The target is a bacterial carbonic anhydrase.

Target sequence: MALRCDACLLTCEDFRLHARPDGRNIVGEFVRSLGVDCDVLTRAGAAQDLVRPRLGFDEAILRDMEVSVLWHGVKTIIILNHEDCGAYAHFGFASREIELEKHFADLAAAREVVKRCFAEVNVLLYFAELEQGTTDRYVVRAVNLSP

Starting binder sequence: GKSRKEQMQEFSVQAAGALLRAGGVSQEELEDFVRRLFRNLGFKPESDEDRDEMAREIVEDAIREYEEELRRRRERQ

Predicted starting complex, target first:
């Protein structure tokens, strides 16, 4: 029997998003809330290498997504960036508003890249925002970047 | 510091470049993508004419940067 799952998630490797000693697991909880089986890919910066690839890094991500689409029958690719990402630190953002704009621009571009590589998949965009006054607590919300 | 317009231009050039590397996109499609990006991010140009001029300039910059990148890669071969 062929293995099947419904979604593939691309997100960042940042430890604050995953299984933590205090029992938190924001990405795990997010995936569980989707109600479907989901492949999970982690790359520092999540969408960043699809938009500004270092040599070959976009191809590595897209090859892994191809496994999900072809071998697992994935029909939905999800891209989740997060606030205070180390891979974006070099931009030296002057404000939180500017940082979020950069992430949203990258998510929009990454969605178009993925759709051109896998015409039949649906692409969903999410962003993990820091709760006010914290450095390590996130709330995940959908990013609506359409007309 | 950078103006909001300058910042949007920089972010949009990078985003358009991503579509160029993916391939199969016309200049008109790139300009449409940039206009959608402005709307999605809440950036409001002064007029429709200014919006279209900005989108064209952004896409021309993205194409120029992409062509330069391709030239650099070929010189390494």
């Amino acid at each position: 029997m062929a293995l099947r799952c419904d979604a593939c998630l691309l997100t960042c490797e940042d430890f604050r998003l995953h299984a933590r000693p205090d029992g938190r697991n924001i990405v795990g909880e997010f995936v569980r809330s989707l109600g479907v089986d989901c492949d999970v890919l982690t790359r520092a910066g999540a969408a960043q290498d699809l938009v500004r690839p270092r040599l070959g890094f976009d191809e590595a991500i897209l090859r892994d997504m191809e496994v999900s689409v072809l071998w697992h029958g994935v029909k939905t690719i999800i891209i989740l960036n997060h606030e205070d990402c180390g891979a974006y630190a070099h931009f030296g953002f002057a404000s939180r508003e500017i940082e979020l704009e950069k992430h949203f621009a990258d998510l929009a571009a990454a969605r178009e890249v993925v759709k051109r590589c896998f015409a039949e998949v649906n692409v969903l965009l999410y962003f993990a925002e820091l709760e006010q006054g914290t450095t390590d607590r996130y709330v995940v919300r959908a990013v609506n970047l359409s007309p | 510091g950078k103006s909001r317009k300058e910042q949007m231009q920089e972010f949009s050039v990078q985003a358009a470049g991503a579509l160029l590397r993916a391939g199969g996109v016309s200049q008109e499609e790139l300009e449409d993508f940039v206009r959608r990006l402005f709307r999605n991010l809440g950036f409001k140009p002064e007029s429709d004419e200014d919006r279209d001029e900005m989108a064209r300039e952004i896409v021309e910059d993205a194409i120029r940067e992409y062509e330069e990148e391709l030239r650099r890669r070929r010189e390494r071969q």

Every structure and binding outcome described here is a computed prediction, and none has been measured in an experiment.

What does R4E/R21V do to the starting binder? Both swaps fall in its first helix, where R4 only grazes the target's E101, while R21 hydrogen bonds to the backbone of the target's V51 and rests against P53. Predicted binding is far weaker, and the variant has no reliable placement on the target. Valine cannot make arginine's hydrogen bond, and glutamate may be repelled by E101, but either swap could be responsible. The starting binder remains the template, the best design so far and the one on which the next swaps are made.

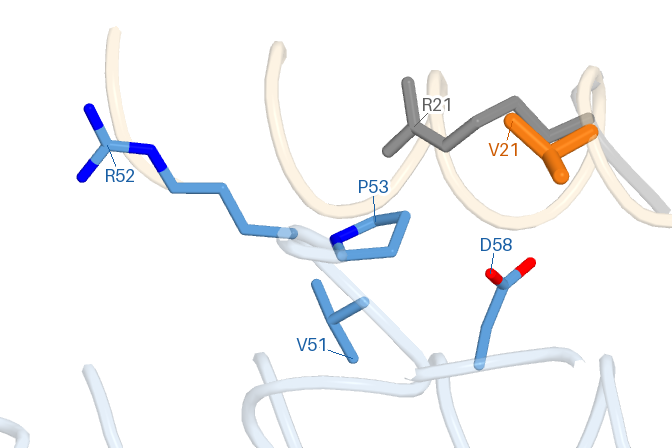
R21V near the target's V51, R52 and P53, with the old side chain in gray, the new one in orange and target residues in blue. In every panel, a dashed line is a polar contact in that particular model; a bond that most other predictions lack is treated as absent in the text.

How does A18M fare? The binder's A18, in the first helix, sits against the target's V51. The variant ranks far worse and gives no dependable pose. Methionine suits a nonpolar neighbor chemically, but it probably needs more room than this spot offers.

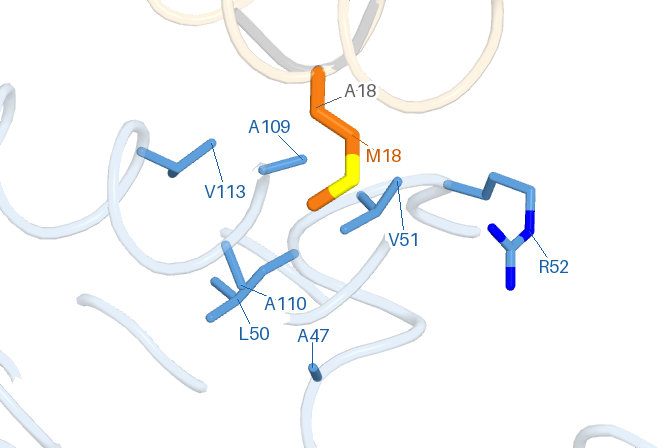
A18M laid onto the template's pose, near the target's L50, V51, A109 and V113.

What about R21W/V25E? The binder's R21 holds the target's V51 backbone and touches P53, and its V25, in the loop after the first helix, leans on the target's R116. This variant is predicted to bind far worse, with its position left uncertain. Glutamate could in principle pair with R116, but no such pairing is established. Losing arginine's long reach to the backbone is a possible cause, though the two swaps cannot be separated.

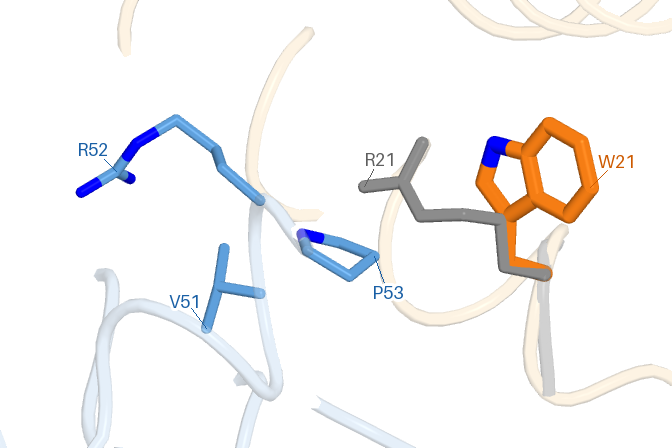
R21W laid onto the template's pose, beside the target's V51, R52 and P53.

What happens with F11I? The binder's F11, in the first helix, lies against I98, E101 and K102 on a target helix. Predicted binding is much stronger, and this variant becomes the template. I11 keeps only the contact with K102, and elsewhere the binder's N40 stops resting against the target's S146, so added contacts do not explain the gain. Perhaps a smaller side chain that is still nonpolar lets the helices settle together more comfortably.

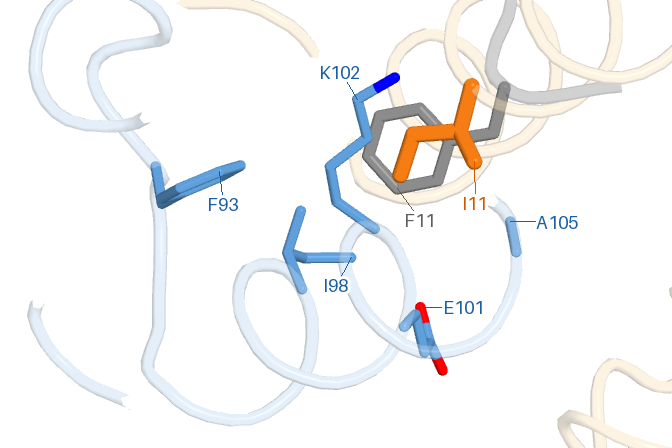
F11I with the target's F93, I98, E101, K102 and A105.

How does the new template respond to L19Y? The binder's L19, in the first helix, nestles against the target's A109 and E112. The variant ranks far worse, and no trustworthy complex emerges. Leucine likely fits the shallow surface over the small A109, where tyrosine's longer ring and polar tip are hard to accommodate.

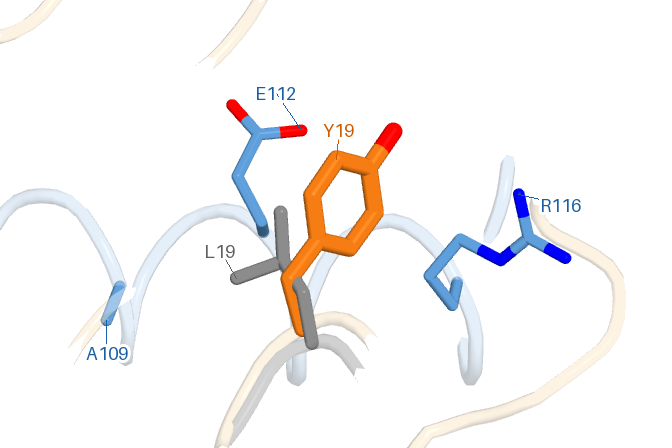
L19Y next to the target's A109, E112 and R116.

What comes of Q14H? In the template, Q14 of the binder's first helix hydrogen bonds to the target's K102. The variant is predicted to bind better and takes over as the template, carrying F11I with it. H14 keeps the hydrogen bond and also lies against the target's R52 and F91, while E65 in the binder's third helix gains a salt bridge with R52. The likely advantage is that histidine offers both a nitrogen that can accept a hydrogen bond and a flat ring for its neighbors to rest on.

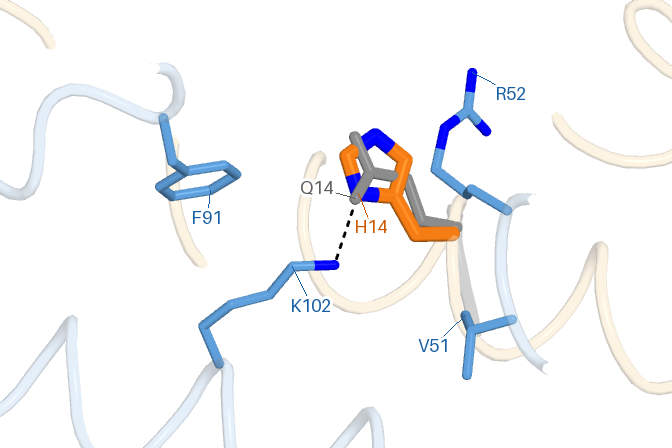
Q14H among the target's V51, R52, F91 and K102.

Does S12N make a difference? The binder's S12 is in the first helix and has no consistent contact with the target. Predicted binding is far weaker, with no settled pose. The interface contacts do not explain this, although asparagine is a poor helix former and might disturb the binder's own fold.

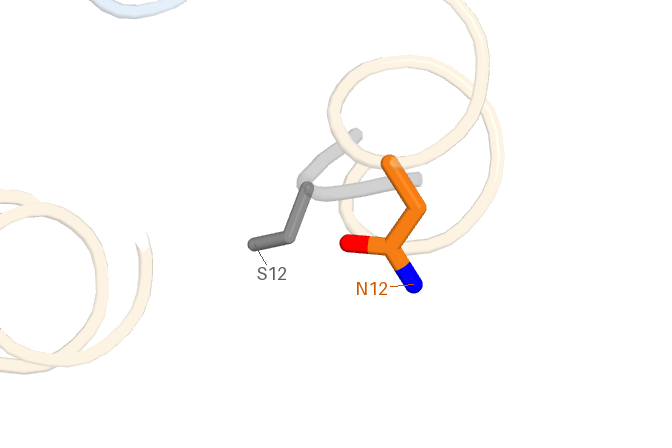
S12N laid onto the template's pose, with no target residue close enough to draw.

What is the effect of L37W? The binder's L37, in the second helix, covers the target's A105. The variant is predicted to bind far worse and cannot be placed with confidence. An alanine on the target lets a partner helix come close, and tryptophan's double ring may be too bulky for so close an approach.

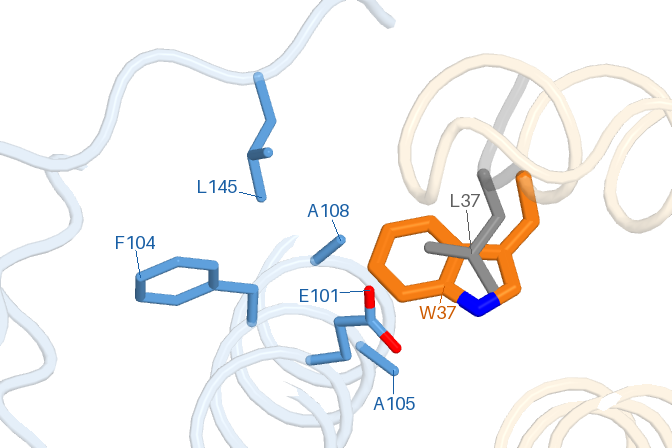
L37W with the target's E101, F104, A105, A108 and L145.

Where does E10I/N40D lead? E10, in the binder's first helix, has no lasting target contact. N40, in its second helix, touches the target's L145 and hydrogen bonds to the backbone of S146. The variant ranks far worse, and its binding mode is unresolved. One swap trades a charge for a greasy side chain and the other adds a charge beside the target's C-terminal tail, but this result alone cannot assign the loss to either.

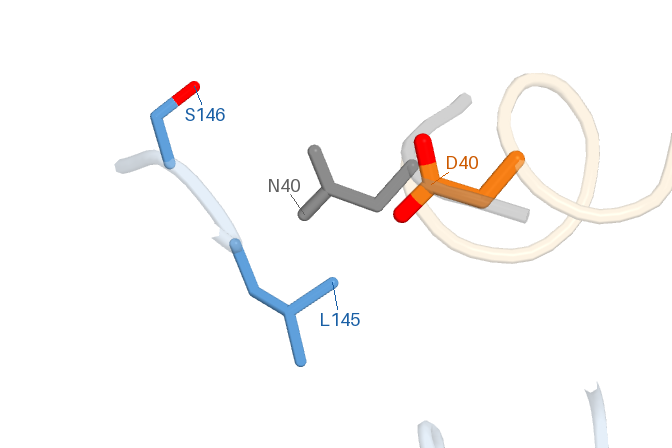
N40D laid onto the template's pose, beside the target's L145 and S146.

And L41H? In the template, L41 of the binder's second helix fits against the target's E101 and F104. Predicted binding is much weaker, and no clear pose appears. Histidine is more polar and more rigid than leucine, so it probably makes a poorer partner for the nonpolar ring of F104.

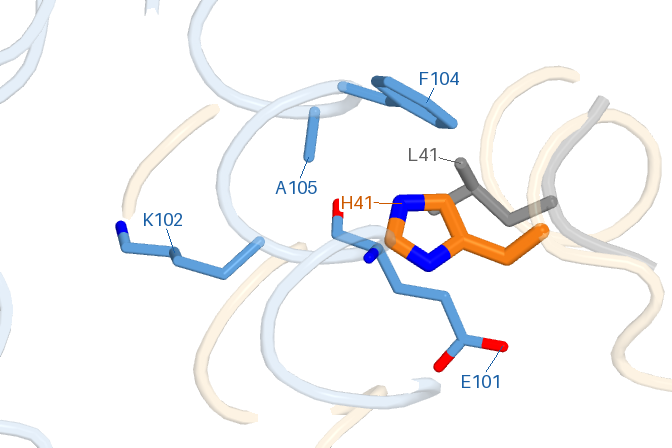
L41H laid onto the template's pose, near the target's E101, K102, F104 and A105.

How does L19D turn out? The binder's L19 lies on the target's A109 and E112. The variant is predicted to bind far worse, without a credible placement. Aspartate removes nonpolar surface and would bring a negative charge close to E112. Together with L19Y, this suggests that the site prefers a medium-sized aliphatic side chain.

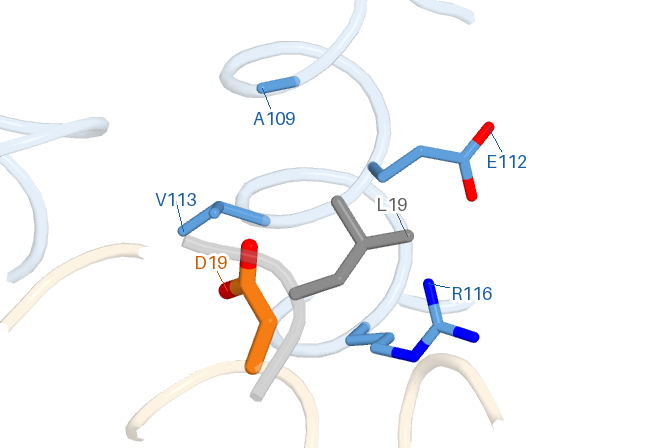
L19D laid onto the template's pose, facing the target's A109, E112, V113 and R116.

What does H14L/V25S bring? The binder's H14 touches the target's R52 and F91 and hydrogen bonds to K102, while its V25 meets the target's R116. The variant ranks far worse, and its pose is in doubt. Leucine cannot form the bond to K102, and serine offers less surface to the long stem of R116. Either loss, or both, could account for the result.

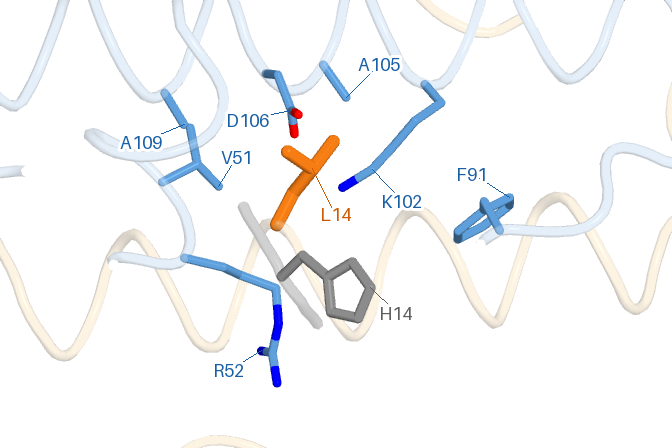
H14L laid onto the template's pose, with target residues including V51, R52, F91 and K102.

What follows from L41Y? The leucine at binder position 41 contacts the target's E101 and F104. Predicted binding is far weaker, and the binder finds no definite seat. An aromatic ring might seem a natural partner for F104, but both tyrosine and histidine fare poorly here, which hints that leucine's branched, wholly nonpolar shape matters.

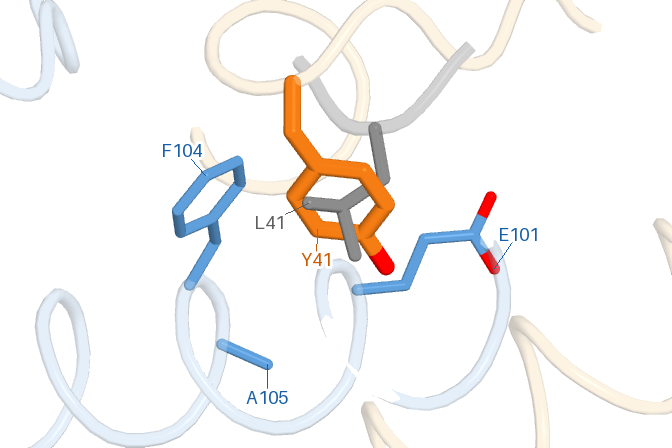
L41Y beside the target's E101, F104 and A105.

How does H14R/R76D compare with the template? The binder's H14 engages the target's R52, F91 and K102, whereas its R76, near the end of the third helix, makes no regular target contact. The variant is predicted to bind far worse, and no reliable complex forms. Arginine at position 14 would put a positive charge near R52 and K102, making it the likelier cause, though this pair does not isolate it.

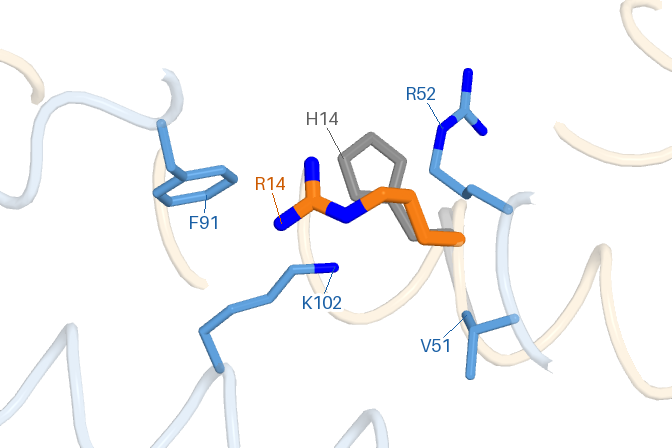
H14R laid onto the template's pose, near the target's V51, R52, F91 and K102.

What happens under R36I/E65P? In the template, R36 of the binder's second helix lies against the target's P147 and hydrogen bonds to its backbone. E65 of the third helix forms the salt bridge with the target's R52. The variant ranks far worse, with no convincing pose. Neither new side chain can make those polar links, and proline may also kink the third helix, so there are several possible causes.

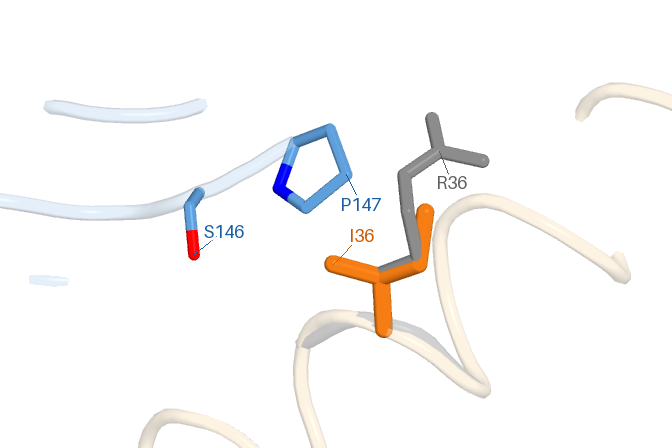
R36I laid onto the template's pose, by the target's S146 and P147.

How does A18V perform? The methyl group of the binder's A18 touches the target's V51. Predicted binding is much weaker, and the placement is unreliable. Valine is only modestly larger than alanine, but it branches close to the backbone and is less at home in a helix. Since methionine also fares poorly, there appears to be little spare room here.

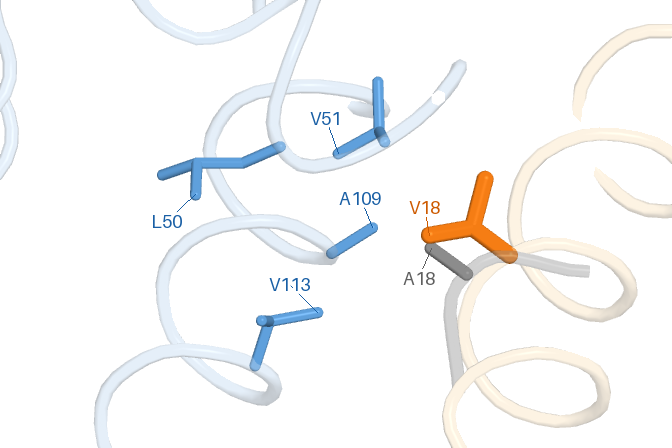
A18V with the target's L50, V51, A109 and V113.

What does H14R do by itself? The binder's H14 rests against the target's R52 and F91 and hydrogen bonds to K102. The variant is predicted to bind far worse, with no firm pose, so this swap is enough to cause a large loss without R76D. Glutamine and histidine can each accept a hydrogen bond from lysine. Arginine cannot, and is probably repelled by both K102 and R52.

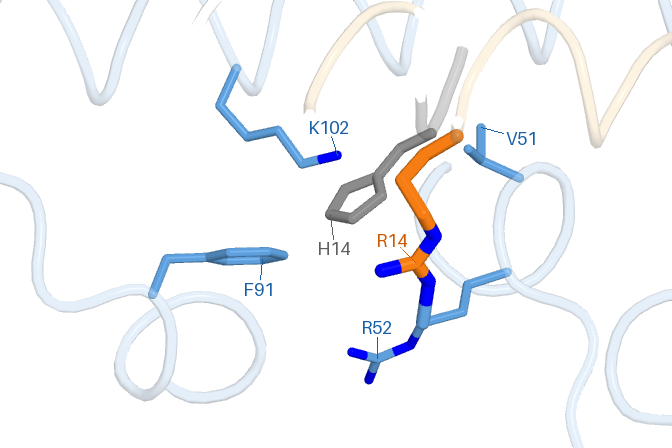
H14R among the target's V51, R52, F91 and K102.

What is the result of Q9R/N40D? Q9, in the binder's first helix, has no persistent target contact, and its N40 touches the target's L145 and hydrogen bonds to the S146 backbone. The variant ranks better and becomes the template. R9 likewise makes no steady contact. D40 keeps the contacts of N40, now also rests against S146, and adds a hydrogen bond to that serine's side chain, while the binder's Q7 gains contact with the target's F91. Aspartate is a good acceptor for a serine hydroxyl, which may explain the gain, but neither swap is tested alone. The result also suggests that E10I, or its pairing with N40D, lies behind the large loss seen with E10I/N40D.

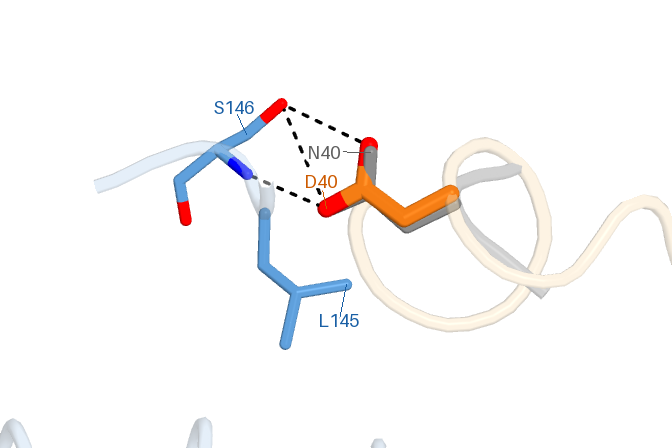
N40D beside the target's L145 and S146.

The best design overall carries Q9R/F11I/Q14H/N40D. It is predicted to bind far better than the starting binder, and its modelled interface is a confident one.

Its sequence is: GKSRKEQMREISVHAAGALLRAGGVSQEELEDFVRRLFRDLGFKPESDEDRDEMAREIVEDAIREYEEELRRRRERQ

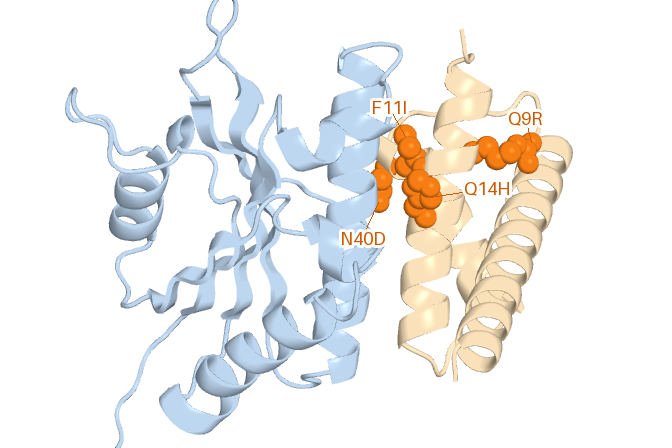
The whole final complex, with the target in pale blue, the binder in pale orange and the side chains that differ from the start as orange spheres.

So what does this target want from a binder? The predictions favor compact nonpolar side chains, on the binder's first two helices, against the target helix running from E97 to R116 and the neighboring V51. Isoleucine is preferred to phenylalanine at binder position 11, where in the final design it touches the target's F91, E101 and K102. Alanine is favored at 18 against V51, and leucine at 19, 37 and 41 against the target's A109, A105 and F104 respectively. The binder's A22, V25 and F33 extend this surface over the target's V113, R116 and A108, though none is changed alone.

Around that core, the predictions favor well-matched polar groups. The best supported is histidine at binder position 14, which hydrogen bonds to the target's K102 and lies against R52 and F91. Aspartate at 40 appears to suit the target's S146, at least alongside R9. The final design also has salt bridges from its R4 to the target's E97 and E101 and from its E65 to R52, and hydrogen bonds from its Q7, R21 and R36 to the target's backbone, but their individual worth is not isolated.

The predictions argue against larger side chains at binder position 18, the rings tried at 19, 37 and 41, a negative charge at 19 and a positive charge at 14. They also disfavor asparagine at 12, a reminder that a position with no steady target contact is not necessarily free to change.